Substitutions in a nanobody designed against a bacterial DUF302 domain-containing protein

The starting design was a nanobody (VHH) that sat across a helix and a neighbouring strand of its target, a bacterial DUF302 domain-containing protein, using both its CDR loops and its framework.

Target sequence, possibly a single domain: MASSFYTVESKLSAADAAKRLQEAVLKEKYGVIDVLNLKQIMAGKGVTYDDEAIVVSVCEPNYARKFLTLENTVASCLPCRISVTSRRGKTYISLPLPSAMFGLFSNGELAKAGAETEAALKRMVDAAKA

Starting nanobody: QVQLVESGGGSVQAGGSLRLSCAASGVTGSIRQMGWFRQAPGKQREFVAAINSILDSTYYADSVKGRFTITRDNAKNTMYLQMDSLKPEDTAVYYCNAFEKDSSGNYGQYWGQGTQVTVSS

Modelled complex:
């Protein structure tokens, strides 16, 4: 089975990789619409998590409209969420591929439309490796 | 509908300074991200700087770091770009860009019409 995620290791810390990722999103004319620091959120609720877990939510509104027009229930999979995580001192950036994620809807036009965004999303991820 | 109006462009000698402004009107929710792009003749539009109100953070293209400063007046929905130590290669049309989260929670992306910056050697 082909992977549903595009995952790379980054040489940067999770914080620095997340910052570099956000810069790359802006360069691609996408918006950074949310950033969740899951470690901090859990700590604020009294739950300790020892690794980093950052979620960067990104959106291009014209593509979002295209996806919703093809399949309104795709809203539950929007916006695109890219993770920046750590494990054993290493940083990983992981992108759930739109073509794979939208396959849950059994809608070939939606999957095709999702695939149109993958090159830009992969460039964003790759920019944060270094 | 959000409308973005740039001002402050003009002509300046190399080494000089200019300050660009971008005012947002018609905002029904909140402007979450604002930024500047530029386009020189015969080139693609490129990222210059951005400010993100969610993260309270600023971002700069490598070519302008240390020379340009982006700031925002949240009360006025107005963004500024202070451009110092200008070089002829900074000559371009500068476009304001913004993302609004409207009152329904949806994001929209908006562009201004651009303002010309010309830097003479």
């Amino acid at each position: 089975m082909a992977s549903s995620f595009y995952t790379v290791e980054s040489k940067l810390s999770a914080a620095d990789a997340a910052k570099r990722l956000q810069e790359a999103v802006l360069k691609e004319k996408y918006g950074v619409i949310d950033v969740l620091n899951l470690k901090q959120i859990m700590a604020g609720k009294g739950v300790t998590y020892d690794d980093e877990a950052i979620v960067v939510s990104v959106c291009e509104p014209n593509y979002a409209r295209k996806f919703l027009t093809l399949e309104n229930t795709v809203a539950s999979c929007l916006p695109c969420r890219i993770s920046v995580t750590s494990r054993r001192g290493k940083t990983y950036i992981s992108l759930p591929l739109p073509s794979a994620m939208f396959g849950l809807f059994s809608n070939g036009e939606l999957a095709k439309a999702g695939a149109e965004t993958e090159a830009a999303l992969k460039r964003m991820v790759d920019a944060a490796k270094a | 509908q959000v409308q973005l109006v740039e001002s402050g462009g003009g002509s300046v000698q190399a080494g000089g300074s200019l300050r660009l402004s971008c005012a947002a009107s018609g905002v029904t929710g909140s402007i979450r991200q604002m930024g500047w792009f530029r386009q020189a003749p015969g080139k693609q539009r490129e990222f210059v700087a951005a400010i993100n109100s969610i993260l309270d953070s600023t971002y700069y293209a490598d070519s302008v770091k240390g020379r340009f400063t982006i700031t925002r007046d949240n009360a006025k929905n107005t963004m500024y770009l202070q451009m110092d130590s200008l070089k002829p290669e900074d000559t371009a049309v500068y476009y304001c860009n913004a993302f609004e989260k409207d009152s329904s929670g949806n994001y929209g992306q908006y562009w201004g019409q651009g303002t010309q910056v010309t830097v003479s050697s």

Numbering is sequential along each chain and follows no antibody scheme. The nanobody's Gln33, Phe47, Ala50 and Tyr59 gathered around Leu26 on the target helix, while its framework residues Phe37, Arg45 and Trp111 met Lys29 in the following target loop. Nanobody Gln33 and Asn52 hydrogen-bonded to the target strand at Val32, and CDR3 reached over to target Glu60 and Pro61.

All structures here were predicted, and every statement about binding was computed from them rather than measured. Each design was built on and compared with the best so far, called the working design.

1. p.Phe99Ser replaced a CDR3 ring that lay against target Tyr30, Gly31 and Pro61. It was predicted to diminish binding and was dropped. The variant could not be placed reliably on the target, but serine was probably too small and polar to cover that patch.

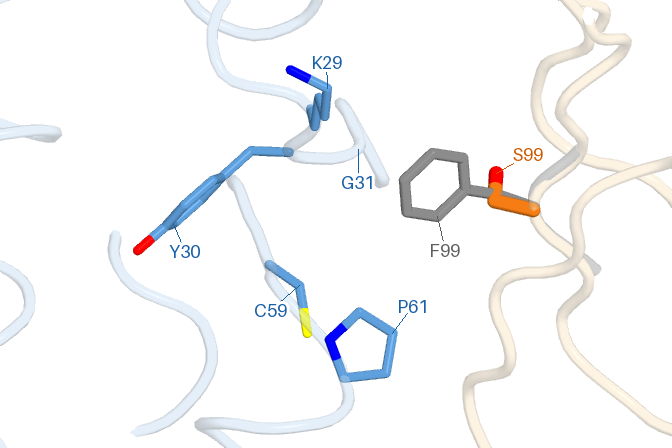
p.Phe99Ser, with the old side chain in gray, the new one in orange, and target residues including Tyr30, Gly31 and Pro61 in blue. The close-ups each come from a single predicted structure, whose polar contacts are dashed; some don't hold up in repeat predictions, and the text doesn't count them.

2. p.Asn52Phe changed the CDR2 residue that hydrogen-bonded to the backbone of target Val32. Predicted binding diminished, so asparagine stayed. No dependable pose emerged. Phenylalanine cannot make that side-chain bond, and its rigid ring may have fitted poorly beside the strand.

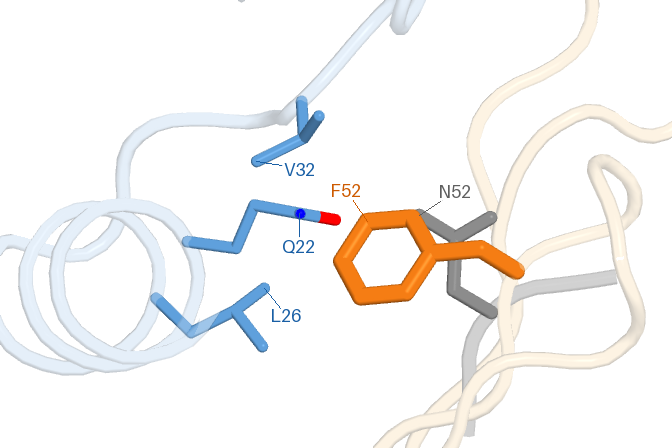
p.Asn52Phe with target Gln22, Leu26 and Val32.

3. p.Phe99Leu put an aliphatic side chain where the CDR3 ring met target Tyr30, Gly31 and Pro61. This too was predicted to diminish binding and was discarded. The pose was again uncertain. Taken with the serine result, this suggested that the ring's size or flatness mattered beyond simple hydrophobicity.

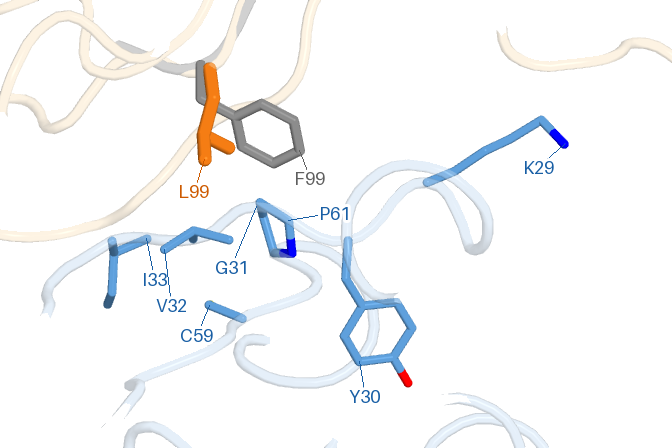
p.Phe99Leu with target residues including Tyr30, Gly31 and Pro61.

4. p.Gln33Phe altered a CDR1 residue that touched target Leu26 and hydrogen-bonded to the backbone of target Val32. The prediction was diminished binding, and the starting design remained in place. With no trustworthy pose to inspect, the likeliest explanation was the loss of an amide able to pair with exposed backbone.

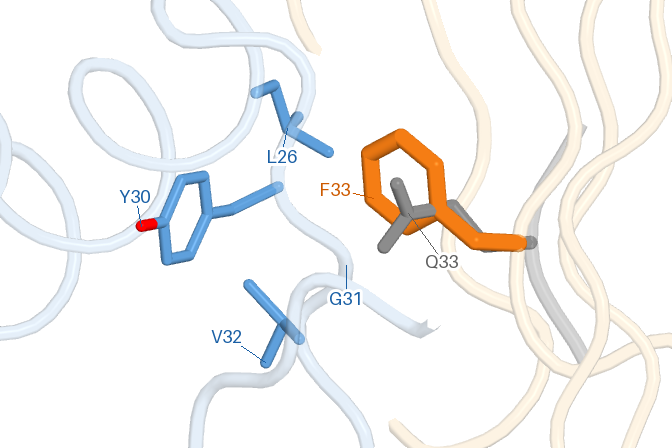
p.Gln33Phe with target Leu26, Tyr30, Gly31 and Val32.

5. p.Asn52Leu + p.Tyr59Phe removed polar groups from CDR2. Asn52 had bonded to the target's Val32 backbone, while Tyr59 had lain along target Lys19, Gln22, Glu23 and Leu26, hydrogen-bonding to Gln22. The pair was predicted to boost binding and became the working design. Those hydrogen bonds disappeared, but Leu52 rested against target Val32 and Phe59 covered the same stretch of helix. Nanobody Gln33 gained a bond to the target's Tyr30 backbone, nanobody Ile54 reached target Asp34, and nanobody Leu55 left target Val35. Nonpolar packing may have outweighed the lost bonds, since burying polar groups means stripping away their water, but neither substitution could be credited alone.

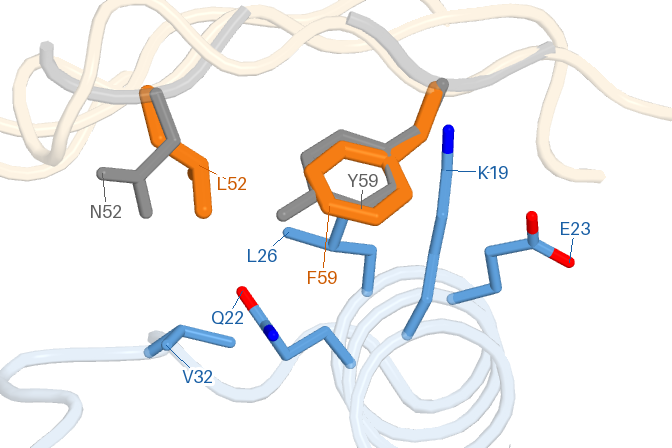
p.Asn52Leu + p.Tyr59Phe with target Lys19, Gln22, Glu23, Leu26 and Val32.

6. p.Gly108Gln added a side chain at a CDR3 position that only grazed target Pro61. Predicted binding was essentially unchanged, and glycine was kept. Glutamine made the same marginal contact, so the extra atoms apparently found little to engage.

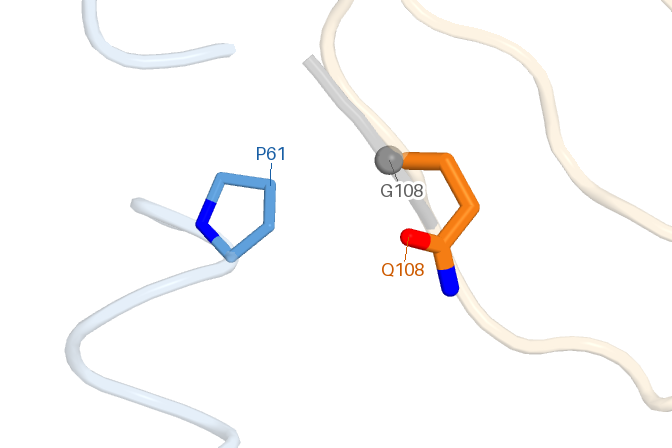
p.Gly108Gln with target Pro61.

7. p.Ile54Val shortened a CDR2 side chain that touched target Val32, Asp34 and Val35. It made no appreciable difference to predicted binding and was not adopted. Valine held no consistent contact with the target, which suggested that the isoleucine's packing contributed little in this background.

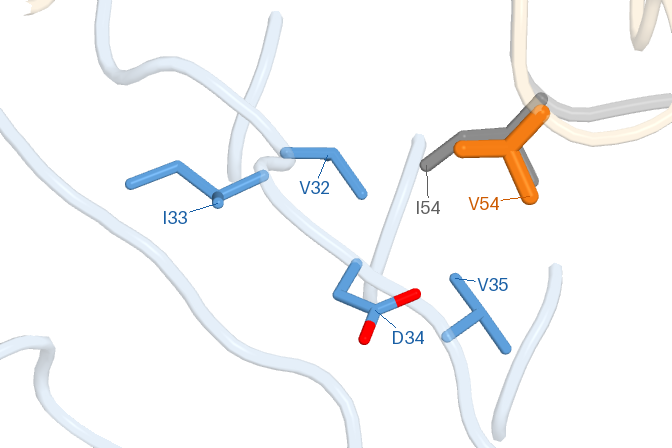
p.Ile54Val with target Val32, Ile33, Asp34 and Val35.

8. p.Arg32Phe replaced a CDR1 arginine that had no stable contact with the target. The substitution was predicted to boost binding and was carried forward. The new ring settled on target Val32 and Ile33, and nanobody Tyr107 picked up target Pro61. A hydrophobic ring probably suited this nonpolar stretch of strand better than a flexible, charged side chain.

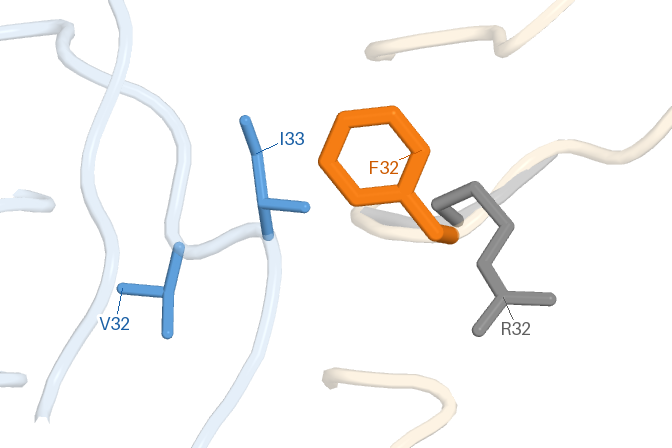
p.Arg32Phe with target Val32 and Ile33.

9. p.Phe32Tyr added a hydroxyl to the CDR1 ring lying on target Val32 and Ile33. Binding was predicted to diminish, so phenylalanine stayed. Tyrosine touched the same residues, leaving the result unexplained by contacts, although a hydroxyl near nonpolar surface may have carried a desolvation cost.

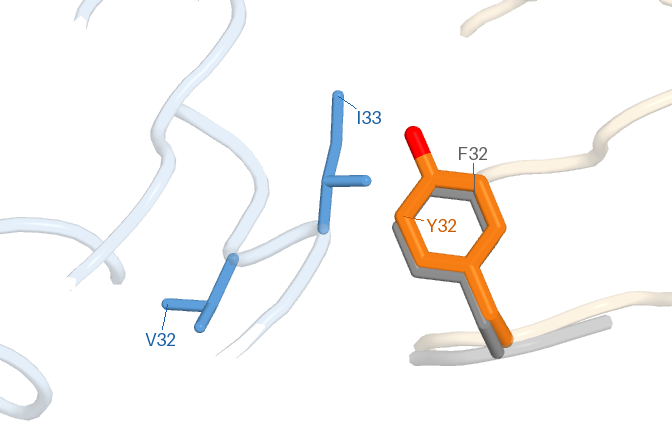
p.Phe32Tyr with target Val32 and Ile33.

10. p.Ile54Val was tried again, now with Phe32 in the nanobody and with the CDR2 isoleucine touching only target Asp34. This time it was predicted to boost binding, and it joined the working design. Valine contacted target Asp34 and Val35, while nanobody Leu52 gained target Leu26. The smaller residue may have let CDR2 seat more snugly. Given design 7, the benefit seemed to depend on the intervening CDR1 substitution.

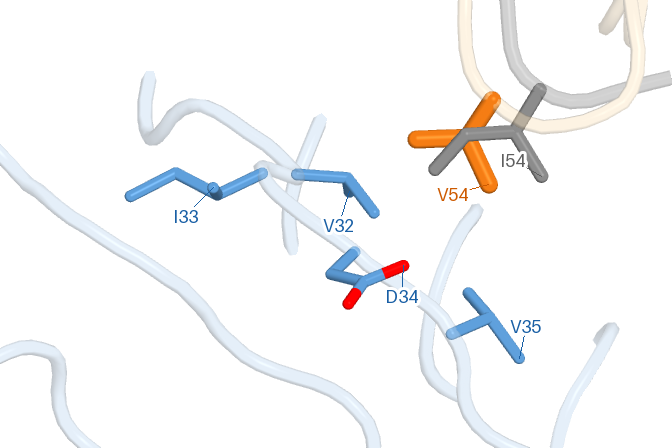
p.Ile54Val beside target Val32, Ile33, Asp34 and Val35.

11. p.Ala50Tyr + p.Tyr107Leu enlarged a CDR2 residue facing target Leu26 and replaced a CDR3 ring touching target Ile33 and Pro61. Together they were predicted to diminish binding sharply, and neither was kept. Tyr50 still met target Leu26, but nanobody Phe47 lost its contact there. Leu107 retained the old partners and added target Cys59. Crowding around target Leu26 was a plausible cause, though the two effects were not separated.

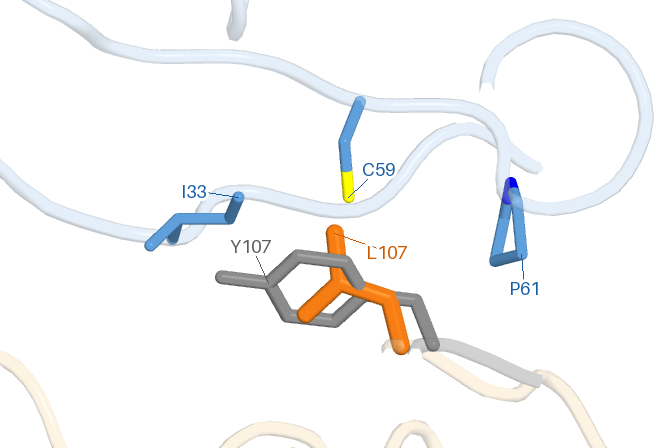
p.Tyr107Leu with target Ile33, Cys59 and Pro61.

12. p.Thr58Pro changed a CDR2 residue that merely brushed target Lys19. Predicted binding diminished greatly, and the design was set aside. Proline had no lasting target contact, and nanobody Val54 came away from target Asp34 and Val35. Because proline restricts the backbone and lacks an amide hydrogen, it probably distorted the segment supporting the loop.

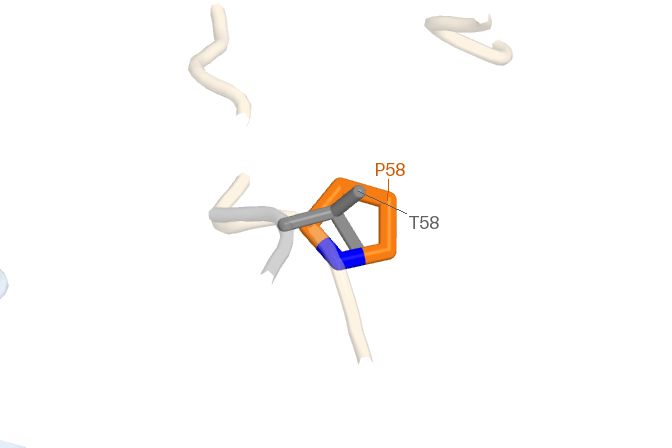
p.Thr58Pro, with no target residue near enough to be drawn.

13. p.Phe32Ile exchanged the CDR1 ring, which by then rested on target Ile33 alone, for a branched aliphatic group. This was predicted to diminish binding and was not retained. Isoleucine also touched target Ile33, so the contacts offered no explanation. Alongside the arginine and tyrosine results, it pointed to a preference for a flat, wholly nonpolar side chain.

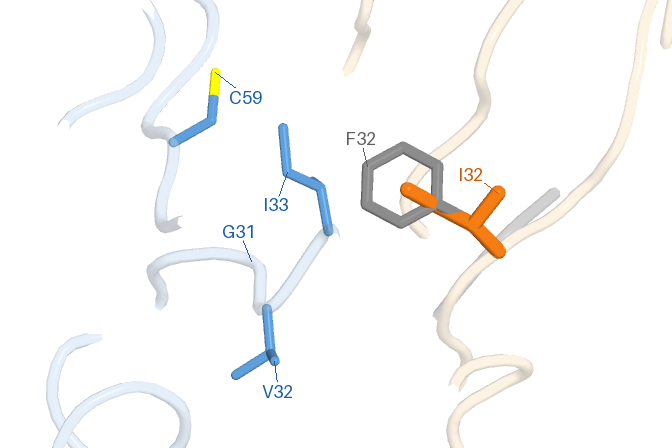
p.Phe32Ile with target Gly31, Val32, Ile33 and Cys59.

14. p.Tyr107Asn placed a small amide where the CDR3 tyrosine spanned target Ile33 and Pro61. With binding predicted to diminish, tyrosine remained. Asparagine kept target Pro61 but lost Ile33, presumably because it was too short and polar to bridge them.

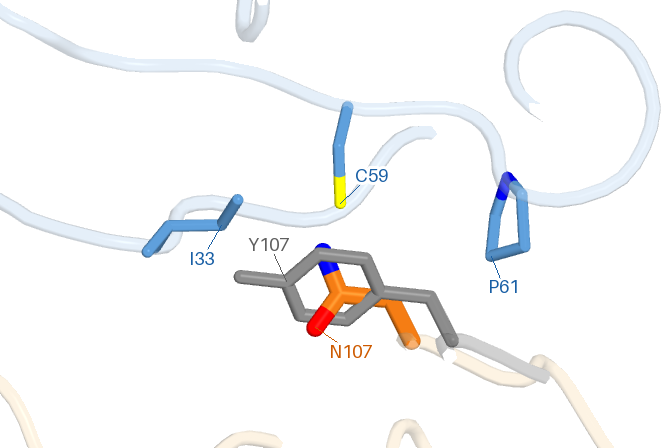
p.Tyr107Asn with target Ile33, Cys59 and Pro61.

15. p.Leu52His replaced the CDR2 leucine sitting against target Leu26 and Val32. It was predicted to diminish binding and was rejected. Histidine restored a hydrogen bond to the target's Val32 backbone, but the leucine's packing vanished and nanobody Val54 lost target Asp34 and Val35. The bond apparently did not repay those losses.

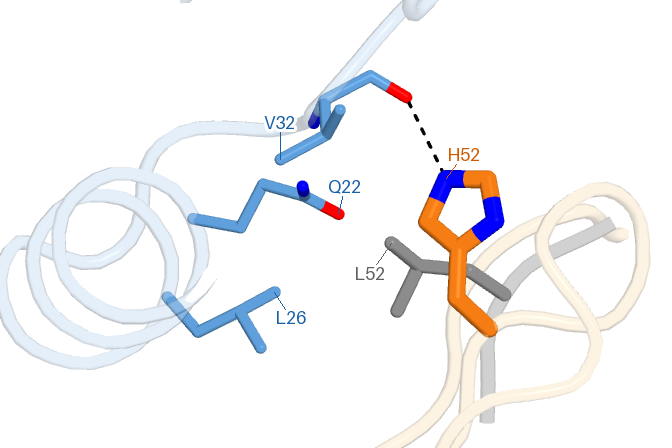
p.Leu52His with target Gln22, Leu26 and Val32.

16. p.Phe59Tyr + p.Gln109Ile altered CDR2 and CDR3. Phe59 had covered target Lys19, Gln22, Glu23 and Leu26, while Gln109 had touched target Pro61 and hydrogen-bonded to target Glu60 and the Lys29 backbone. Diminished binding was predicted, and the working design stood. Tyr59 regained its bond to target Gln22 but left Lys19, Ile109 kept only target Pro61, and nanobody Val54 lost target Asp34. Removing the glutamine's hydrogen bonds may have been costly, but either substitution could have contributed.

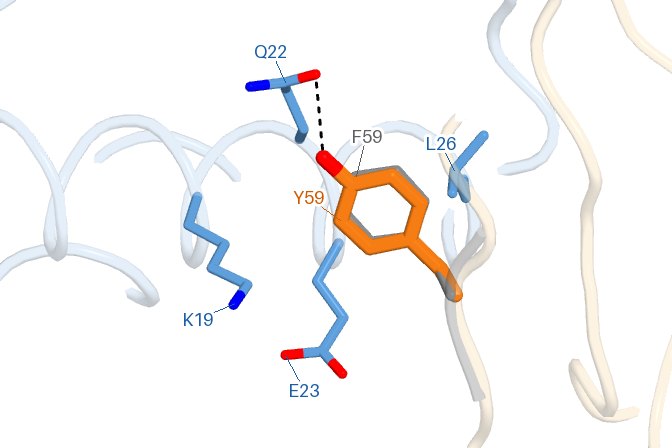
p.Phe59Tyr with target Lys19, Gln22, Glu23 and Leu26.

17. p.Phe99Leu + p.Gln109Phe moved an aromatic ring within CDR3. Phe99 had lain on target Tyr30, Gly31 and Pro61, and Gln109 had engaged target Lys29, Glu60 and Pro61. The combination was predicted to diminish binding severely and was dropped. Leu99 touched only target Gly31, a contact that nanobody Gln33 lost. Phe109 spread over target Lys29, Tyr30, Gly31 and Pro61 without the former hydrogen bonds. Its packing seemingly could not replace the original arrangement. Leucine at 99 had already fared poorly in design 3, but its share of this loss was unknown.

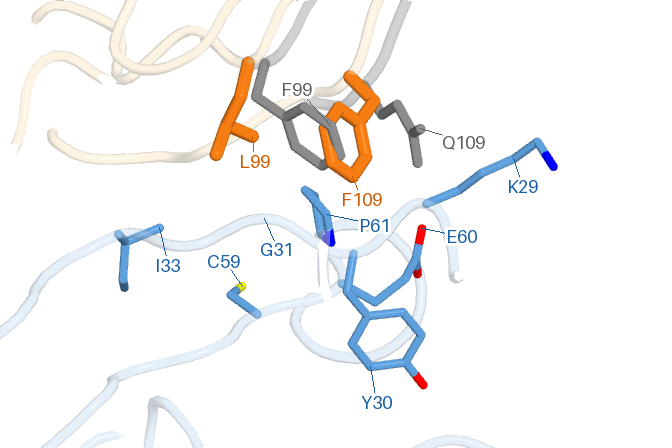
p.Phe99Leu + p.Gln109Phe with target residues including Lys29, Tyr30, Gly31, Glu60 and Pro61.

The best overall was design 10, carrying p.Arg32Phe + p.Asn52Leu + p.Ile54Val + p.Tyr59Phe. Together these were predicted to boost binding greatly over the start, with a confidently modelled interface.

Final nanobody: QVQLVESGGGSVQAGGSLRLSCAASGVTGSIFQMGWFRQAPGKQREFVAAILSVLDSTFYADSVKGRFTITRDNAKNTMYLQMDSLKPEDTAVYYCNAFEKDSSGNYGQYWGQGTQVTVSS

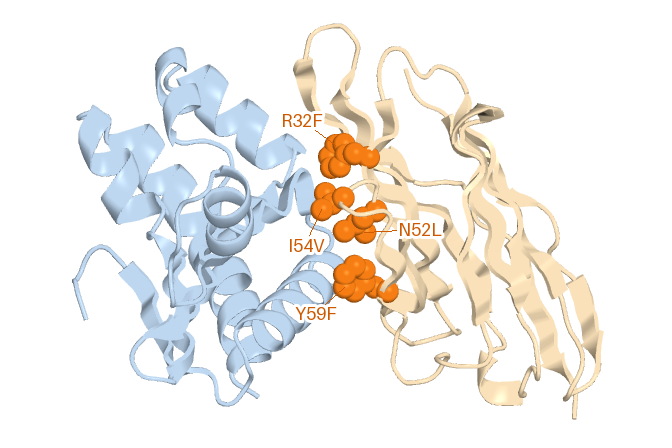
The whole final complex, with the target in pale blue, the nanobody in pale orange, and side chains that differ from the start as orange spheres.

Against this target, the predictions favored nonpolar packing over its Leu26 and the strand from Val32 to Val35. On the nanobody, that meant phenylalanine at 32, leucine at 52 and, once Phe32 was present, valine at 54. Phenylalanine at 59 covered the helix, though its benefit was seen only together with Leu52. The predictions also favored keeping the nanobody's aromatic Phe99 and Tyr107 near target Pro61, the backbone-bonding amide of its Gln33, and probably that of its Gln109. Its framework residues Phe37, Phe47 and Trp111 stayed in the interface but were never varied. Disfavored choices in the nanobody were tyrosine or isoleucine at 32, a ring at 33 or 52, smaller residues at 99, asparagine at 107, proline at 58 and, on the evidence of paired substitutions only, bulk at 50 or a hydrophobic side chain at 109.